How does a nanobody grip a patch where aromatic rings sit beside polar groups and charged lysines? That is the problem posed by this site, spread over strands and loops of a DUF1905 domain-containing protein from Micrococcales. Burying rings is generally favorable, but polar groups stripped of water need new partners.

All structures and binding outcomes here are predictions from a modeled interface, not measurements.

The target: MDLEVTGDIWYWRGPSPFHFVTVDDEGAEFLREIMREVTYGWGMIPVQARIGDTPYTTSLFPKNGGYIVPIKDAVRRAEELEDGDVVTISMTVTSSRWR

The starting nanobody: QVQLQESGGGLVQPGGSLRLSCAASGDTSEVFILGWYRQSPGKQRELVATINLFGNTKHVYSVKGRFTISRENAKNAWYLQMNSLKPEDTGVYYCHAVGADAAESWGQGTQVTVSS

Backbone model:
Amino acid sequence: MDLEVTGDIWYWRGPSPFHFVTVDDEGAEFLREIMREVTYGWGMIPVQARIGDTPYTTSLFPKNGGYIVPIKDAVRRAEELEDGDVVTISMTVTSSRWR
Amino acid sequence: QVQLQESGGGLVQPGGSLRLSCAASGDTSEVFILGWYRQSPGKQRELVATINLFGNTKHVYSVKGRFTISRENAKNAWYLQMNSLKPEDTGVYYCHAVGADAAESWGQGTQVTVSS
């Protein structure tokens, strides 16, 4: 189960600050359809992600009826990305149940 | 890696209150889900309450209205306020954290005993 997201990086100040990219409506609909099969809680969906040359593990969050993709600080720095930059994130959905 | 330490457990009378605290250390920047679980003698560990990084909370039905989870990000800590305690609440309470990669971390547990 693969997904590619392109969008602007935005910063969320709290209560736990993080950088995100918002999944478009079509991608969000796909994620909602599979969420119950792969979520480990709160509707969160575990993924193996890649930005440019940098792979990383994260989870997609449901928010405002859609989904958002976290970007780890180490990955953002490795790819020299800042708030407002457009980024493409490729992802493969993983399942905590398949451990 | 996140390390968790509970405090605040003890012996209390039915109807009493306790506040459990969990202190997190290590790399806390990627902790997405925080929670409290408990294990009663002869039973499996069960969820009590959970809070996500946006501040949304959930409580299991048996504690709803009596227990409240909260977090204090400035101190890398979260709490379980337990009111109107019942003997059925007796058990070892564990704090729990789930990181961005779905990796789980557990505390060592703190005993709560509710006894008349």

Numbering runs sequentially along each chain rather than following an antibody scheme. Each mutant is built on and compared with the working design, the best so far.

## I51T and L53Y

What do I51T and L53Y do in the binder's CDR2 loop?

Prediction: Computed binding holds steady, so neither is kept. Binder position 51 only grazes the target's Trp42 either way. Tyr53 keeps leucine's contacts with target Trp12 and Phe61, adds Phe18, and trades packing against Ser16 for a hydrogen bond to its backbone, all without evident benefit.

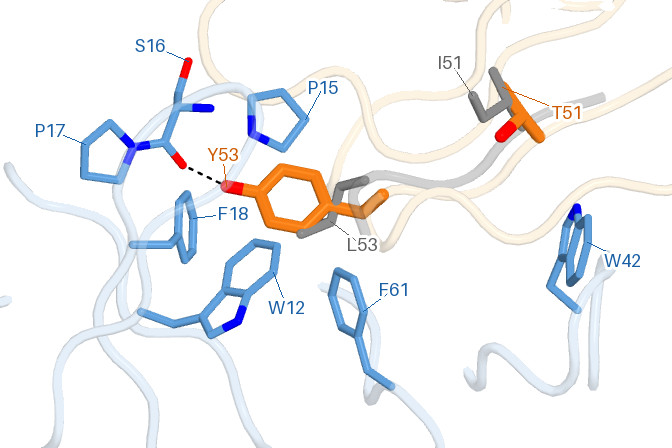
I51T and L53Y, with old side chains gray, new ones orange, and target residues including Trp12, Ser16, Phe18 and Trp42 blue. The close-ups each come from a single predicted structure, whose polar contacts are dashed; the text goes by what most predictions agree on, which may be fewer bonds.

## N56A

Does N56A, in CDR2, make a difference?

Prediction: Computed binding is about the same, and Asn56 stays. Alanine rests against the target's Trp42 as asparagine does, suggesting the amide adds little.

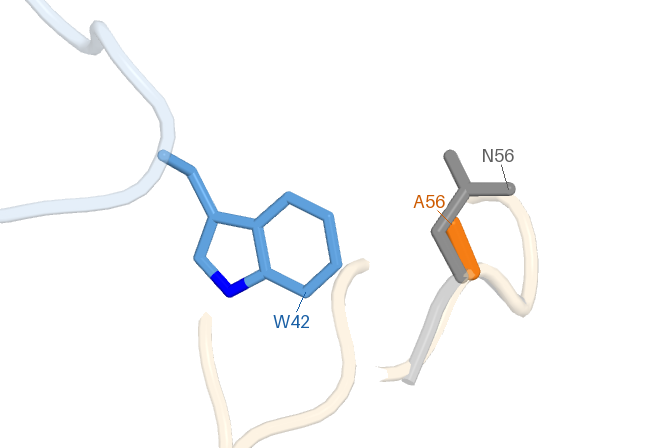
N56A beside target Trp42.

## A102R

What comes of A102R in CDR3?

Prediction: Computed binding scarcely moves, so Ala102 remains. The long, charged arginine retains alanine's contact with target Tyr40 and also reaches Pro46, but the extra reach seems to count for little.

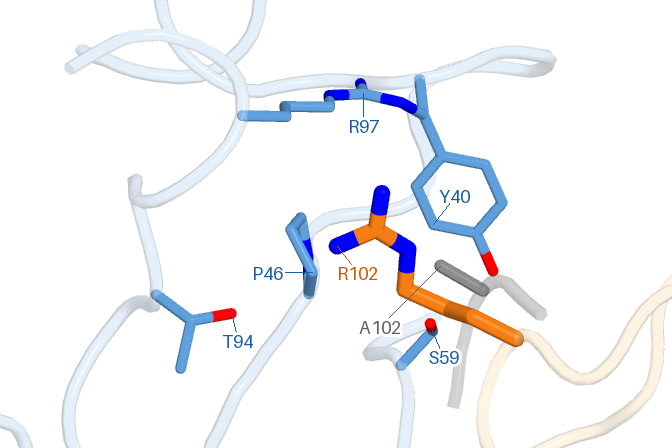
A102R with target Tyr40, Pro46 and Ser59.

## L53I and D101T

How do L53I in CDR2 and D101T in CDR3 fare together?

Prediction: Computed binding goes up, and both enter the working design. Leu53 lies against target Trp12, Ser16 and Phe61, whereas Ile53 touches Ser16 and Phe20 and hydrogen bonds through its backbone to Trp12. Thr101 sheds aspartate's charge while staying on target Thr57.

Elsewhere, binder Phe32 gains target Phe20, binder Ile33 trades target Tyr40 for Phe61, and the target's Trp42 exchanges binder Thr50 for His96. The interface appears to resettle, and neither change can take the credit alone.

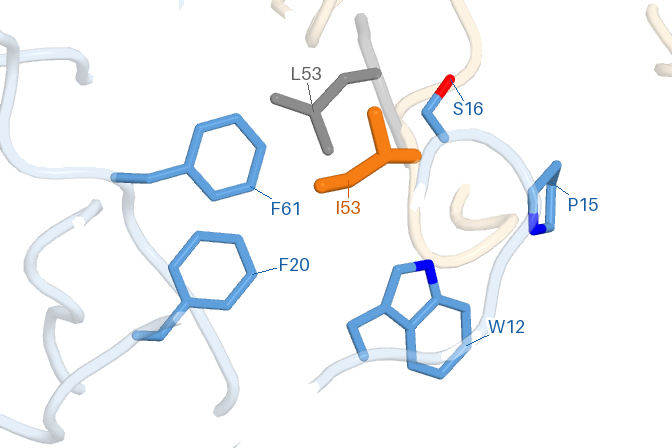
L53I among target Trp12, Ser16, Phe20 and Phe61.

## A100V

What happens with A100V in CDR3?

Prediction: This change is predicted to strengthen binding and is carried forward. The backbone at binder position 100 keeps its hydrogen bonds to Ser59, on a target strand, while valine newly meets target Pro70. It probably buries more nonpolar surface without disturbing the backbone pairing.

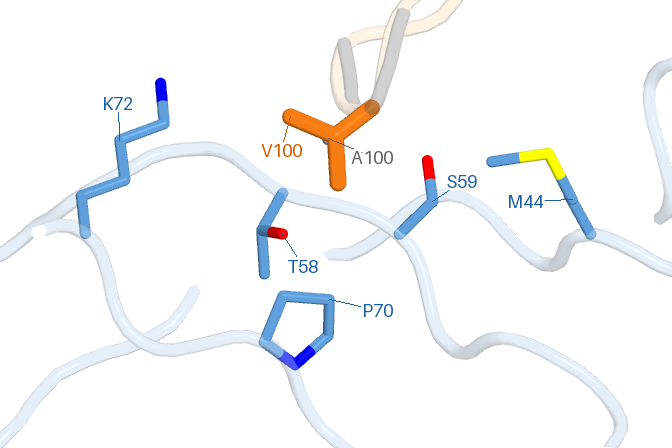
A100V near target Met44, Ser59 and Pro70.

## I33F and A102K

What about I33F in CDR1, combined with A102K in CDR3?

Prediction: Computed binding goes down, and both are dropped. Phe33 touches the same target residues as isoleucine (Trp42, Met44 and Phe61), and Lys102 stays on target Tyr40, so the contacts offer no explanation. Arginine's earlier neutrality at 102 casts suspicion on the bulkier ring, without proving it responsible.

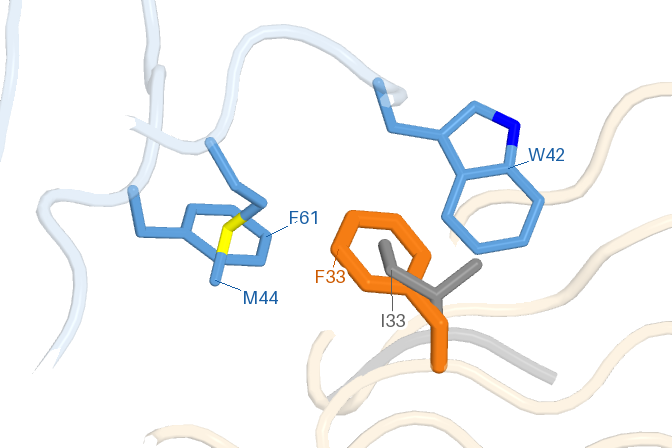
I33F with target Trp42, Met44 and Phe61.

## N52L and F54L

How does CDR2 respond to N52L and F54L?

Prediction: Computed binding goes down sharply, and the pair is discarded. In the working design, Asn52 touches target Phe61, while Phe54 nestles among target Trp10, Trp12, Phe20, Phe61, Lys63 and Ile68. Leucine may fill that aromatic pocket poorly, but the mutant cannot be placed reliably on the target, so its contacts are unknown.

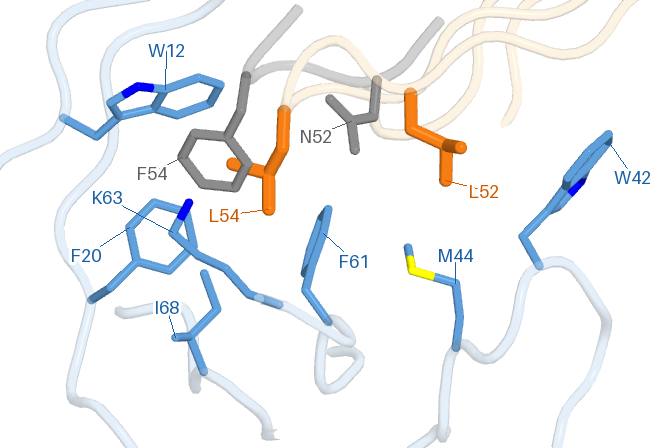
N52L and F54L with target Trp12, Phe20, Phe61 and Lys63.

## G99F

What does G99F do in CDR3?

Prediction: Computed binding goes up, and Phe99 joins the working design. Like glycine, it only brushes target Tyr40 and Met44, so direct contact does not explain the gain. Meanwhile, binder Ile53 shifts from target Phe20 to Phe18. One possibility is that replacing flexible glycine steadies the loop.

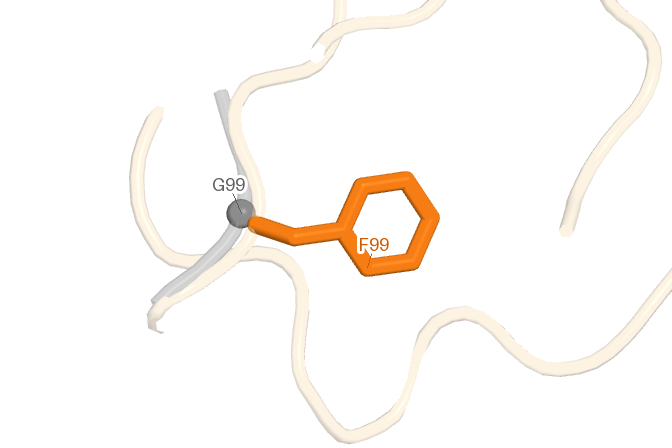
G99F, with no target residue close enough to be drawn.

## E30V

Where does E30V, in CDR1, take the design?

Prediction: It is predicted to weaken binding greatly, so Glu30 stays. Glutamate leans on target Phe18 and forms a salt bridge with Lys72; valine keeps only Phe18. Binder Phe32 and Ile53 also lose that ring, although new contacts appear around target Tyr40, Trp42 and Met44. The charge pair plausibly holds CDR1 in position.

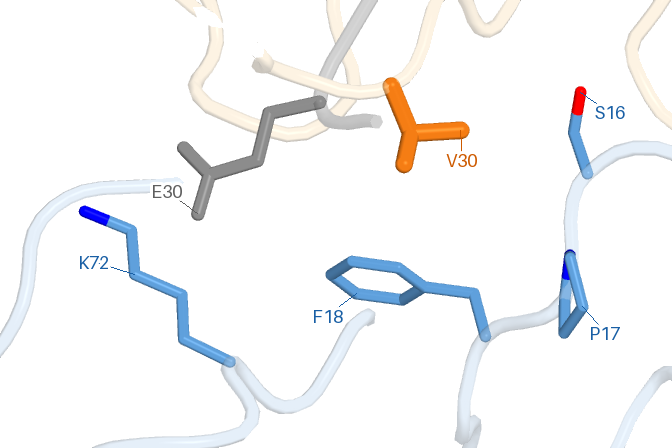
E30V near target Phe18 and Lys72.

## I33A and V98I

What follows from I33A in CDR1 plus V98I in CDR3?

Prediction: Computed binding goes down steeply, and neither is retained. Ala33 loses isoleucine's steady hold on target Trp42, Met44 and Phe61, while binder position 98 moves from target Trp42 to Met44. A gap left by the small alanine is a likely cause, though the two changes cannot be separated here.

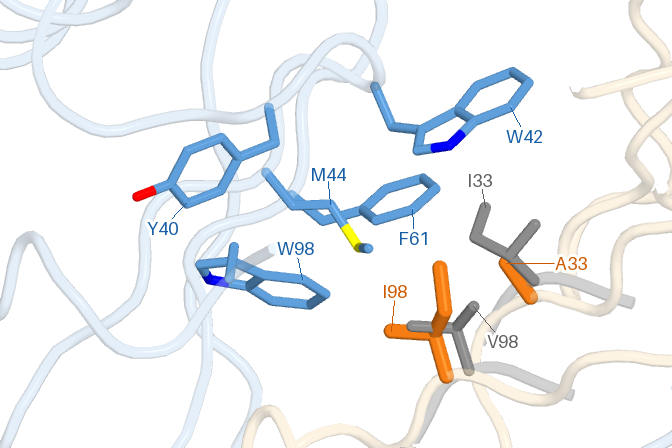
I33A and V98I with target Tyr40, Trp42, Met44 and Phe61.

## T101W

How does T101W play out in CDR3?

Prediction: The change is predicted to weaken binding substantially, and Thr101 remains. Tryptophan preserves threonine's contact with target Thr57 and adds Lys72, which does not itself explain the loss. The large ring might interfere with that lysine's pairing with binder Glu30, though no broken salt bridge is seen.

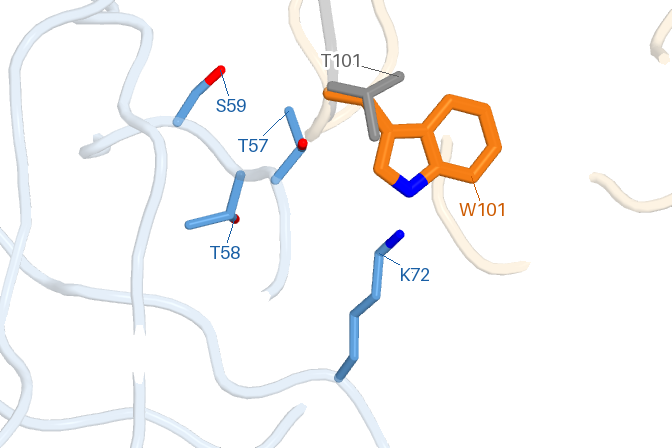
T101W beside target Thr57, Ser59 and Lys72.

## I33N

What is the effect of I33N in CDR1?

Prediction: Computed binding goes far down, leaving Ile33 in place. Asparagine holds on to target Trp42 but loses Met44 and Phe61, and neighboring binder Phe32 shifts from target Phe18 and Phe20 toward Tyr40 and Trp42. Alongside the alanine and phenylalanine mutants, this suggests the spot suits a nonpolar side chain of moderate size.

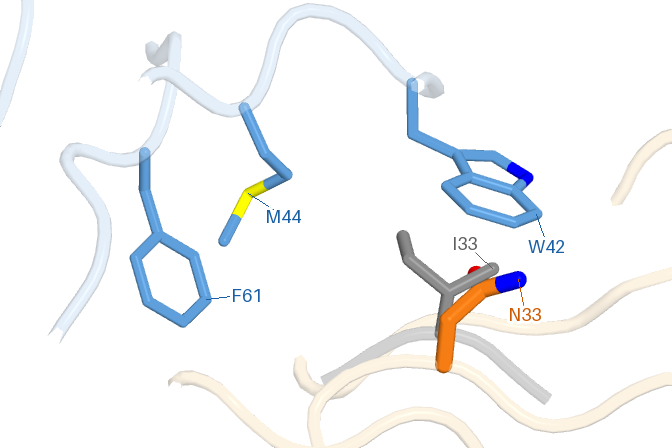
I33N with target Trp42, Met44 and Phe61.

## H96R

Does H96R, at the base of CDR3, matter?

Prediction: Computed binding stays roughly level, and His96 is retained. Histidine sits against target Trp42, whereas arginine merely skims it. Binder Ile33 also loses target Phe61, and binder Asn73 its hydrogen bond to target Ser16, so these contacts seem dispensable in this setting.

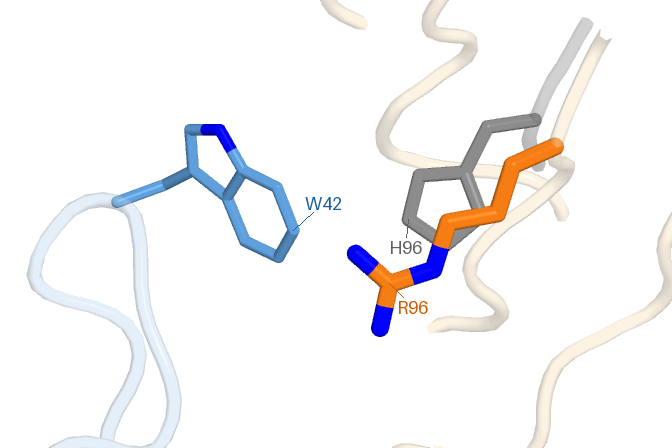
H96R beside target Trp42.

## N52S and F54L

What if CDR2 carries N52S with F54L?

Prediction: The pair is predicted to weaken binding and is set aside. Ser52 hardly reaches target Phe61, asparagine's packing partner. Leu54 keeps target Trp12, Phe61 and Lys63 but gives up Trp10, Phe20 and Ile68. An underfilled pocket would fit both F54L mutants, although each also alters position 52.

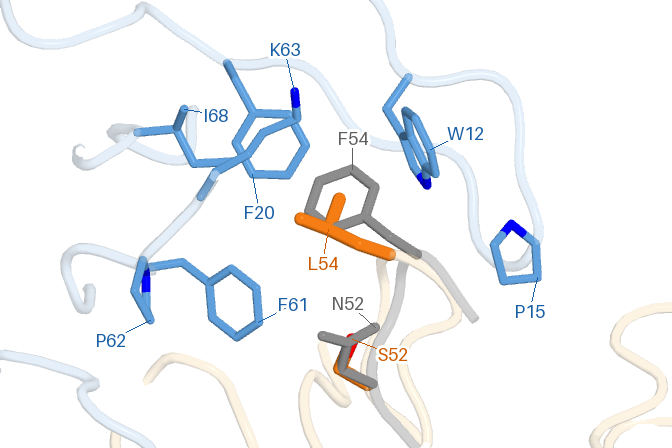
N52S and F54L among target Trp12, Phe20, Phe61 and Ile68.

## E30Q and F54W

What results from E30Q in CDR1 and F54W in CDR2?

Prediction: Computed binding goes down, so the working design stands. Neutral Gln30 loses the salt bridge to target Lys72 and most contact with Phe18. Trp54 keeps target Trp12, Phe20, Lys63 and Ile68 but misses Trp10 and Phe61, and binder Phe32 slips off target Phe18, Phe20 and Pro70. The missing charge, the larger ring or both could be responsible.

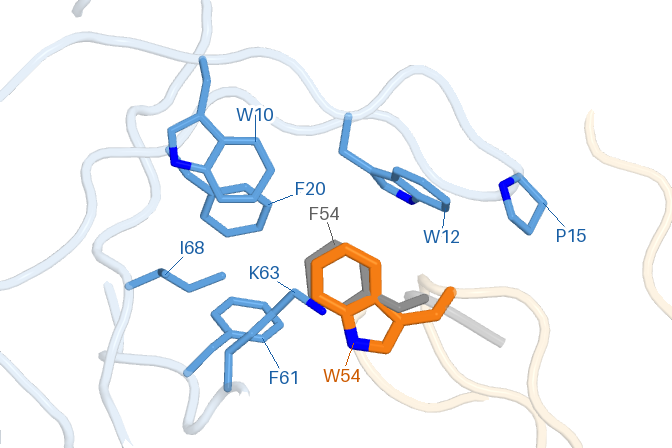
F54W among target Trp10, Trp12, Phe20 and Phe61.

## F32M

How does the design fare with F32M in CDR1?

Prediction: Computed binding goes down by a wide margin, and Phe32 is kept. Methionine still reaches target Phe18, Phe20, Met44 and Phe61 but loses Pro70, and binder Glu30 parts from target Phe18 and Lys72. The rigid ring may both fill this space and brace the nearby salt bridge.

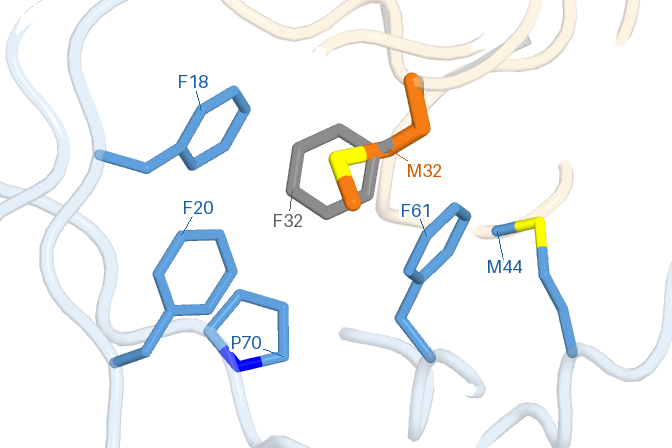
F32M with target Phe18, Phe20, Met44, Phe61 and Pro70.

## What this target wants

The best design combines L53I, G99F, A100V and D101T, and is predicted to bind far more strongly than the start.

Its sequence: QVQLQESGGGLVQPGGSLRLSCAASGDTSEVFILGWYRQSPGKQRELVATINIFGNTKHVYSVKGRFTISRENAKNAWYLQMNSLKPEDTGVYYCHAVFVTAAESWGQGTQVTVSS

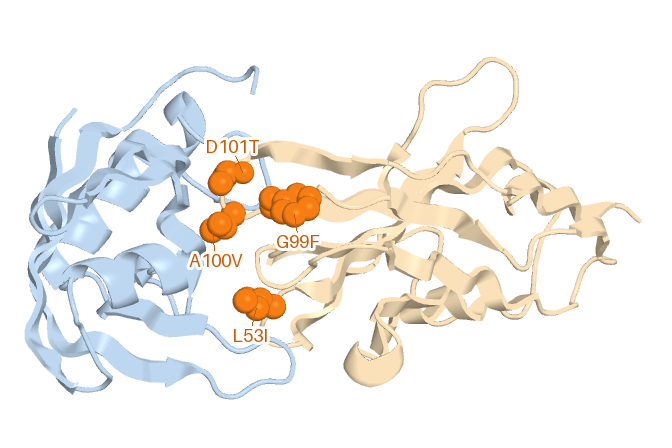
The final complex, with the target pale blue, the binder pale orange, and side chains that differ from the start as orange spheres.

The predictions favor a closely fitted nonpolar core on the binder: phenylalanines at 32 and 54 among the target's rings, and a medium-sized isoleucine at 33 against target Trp42 and Met44. Around it, they favor a negative charge at 30 facing target Lys72, and a valine at 100 that reaches target Pro70 while its backbone pairs with Ser59. Binder Ile53 and Thr101 are supported only as a pair, and Phe99 may help indirectly.

The changes tried singly at binder positions 56, 96 and 102 make little predicted difference. The ones to avoid remove the charge at 30 or the ring at 32, make 33 polar, or put a bulky tryptophan at 101. Resizing 33 or 54 also looks unfavorable, though that evidence comes from paired changes.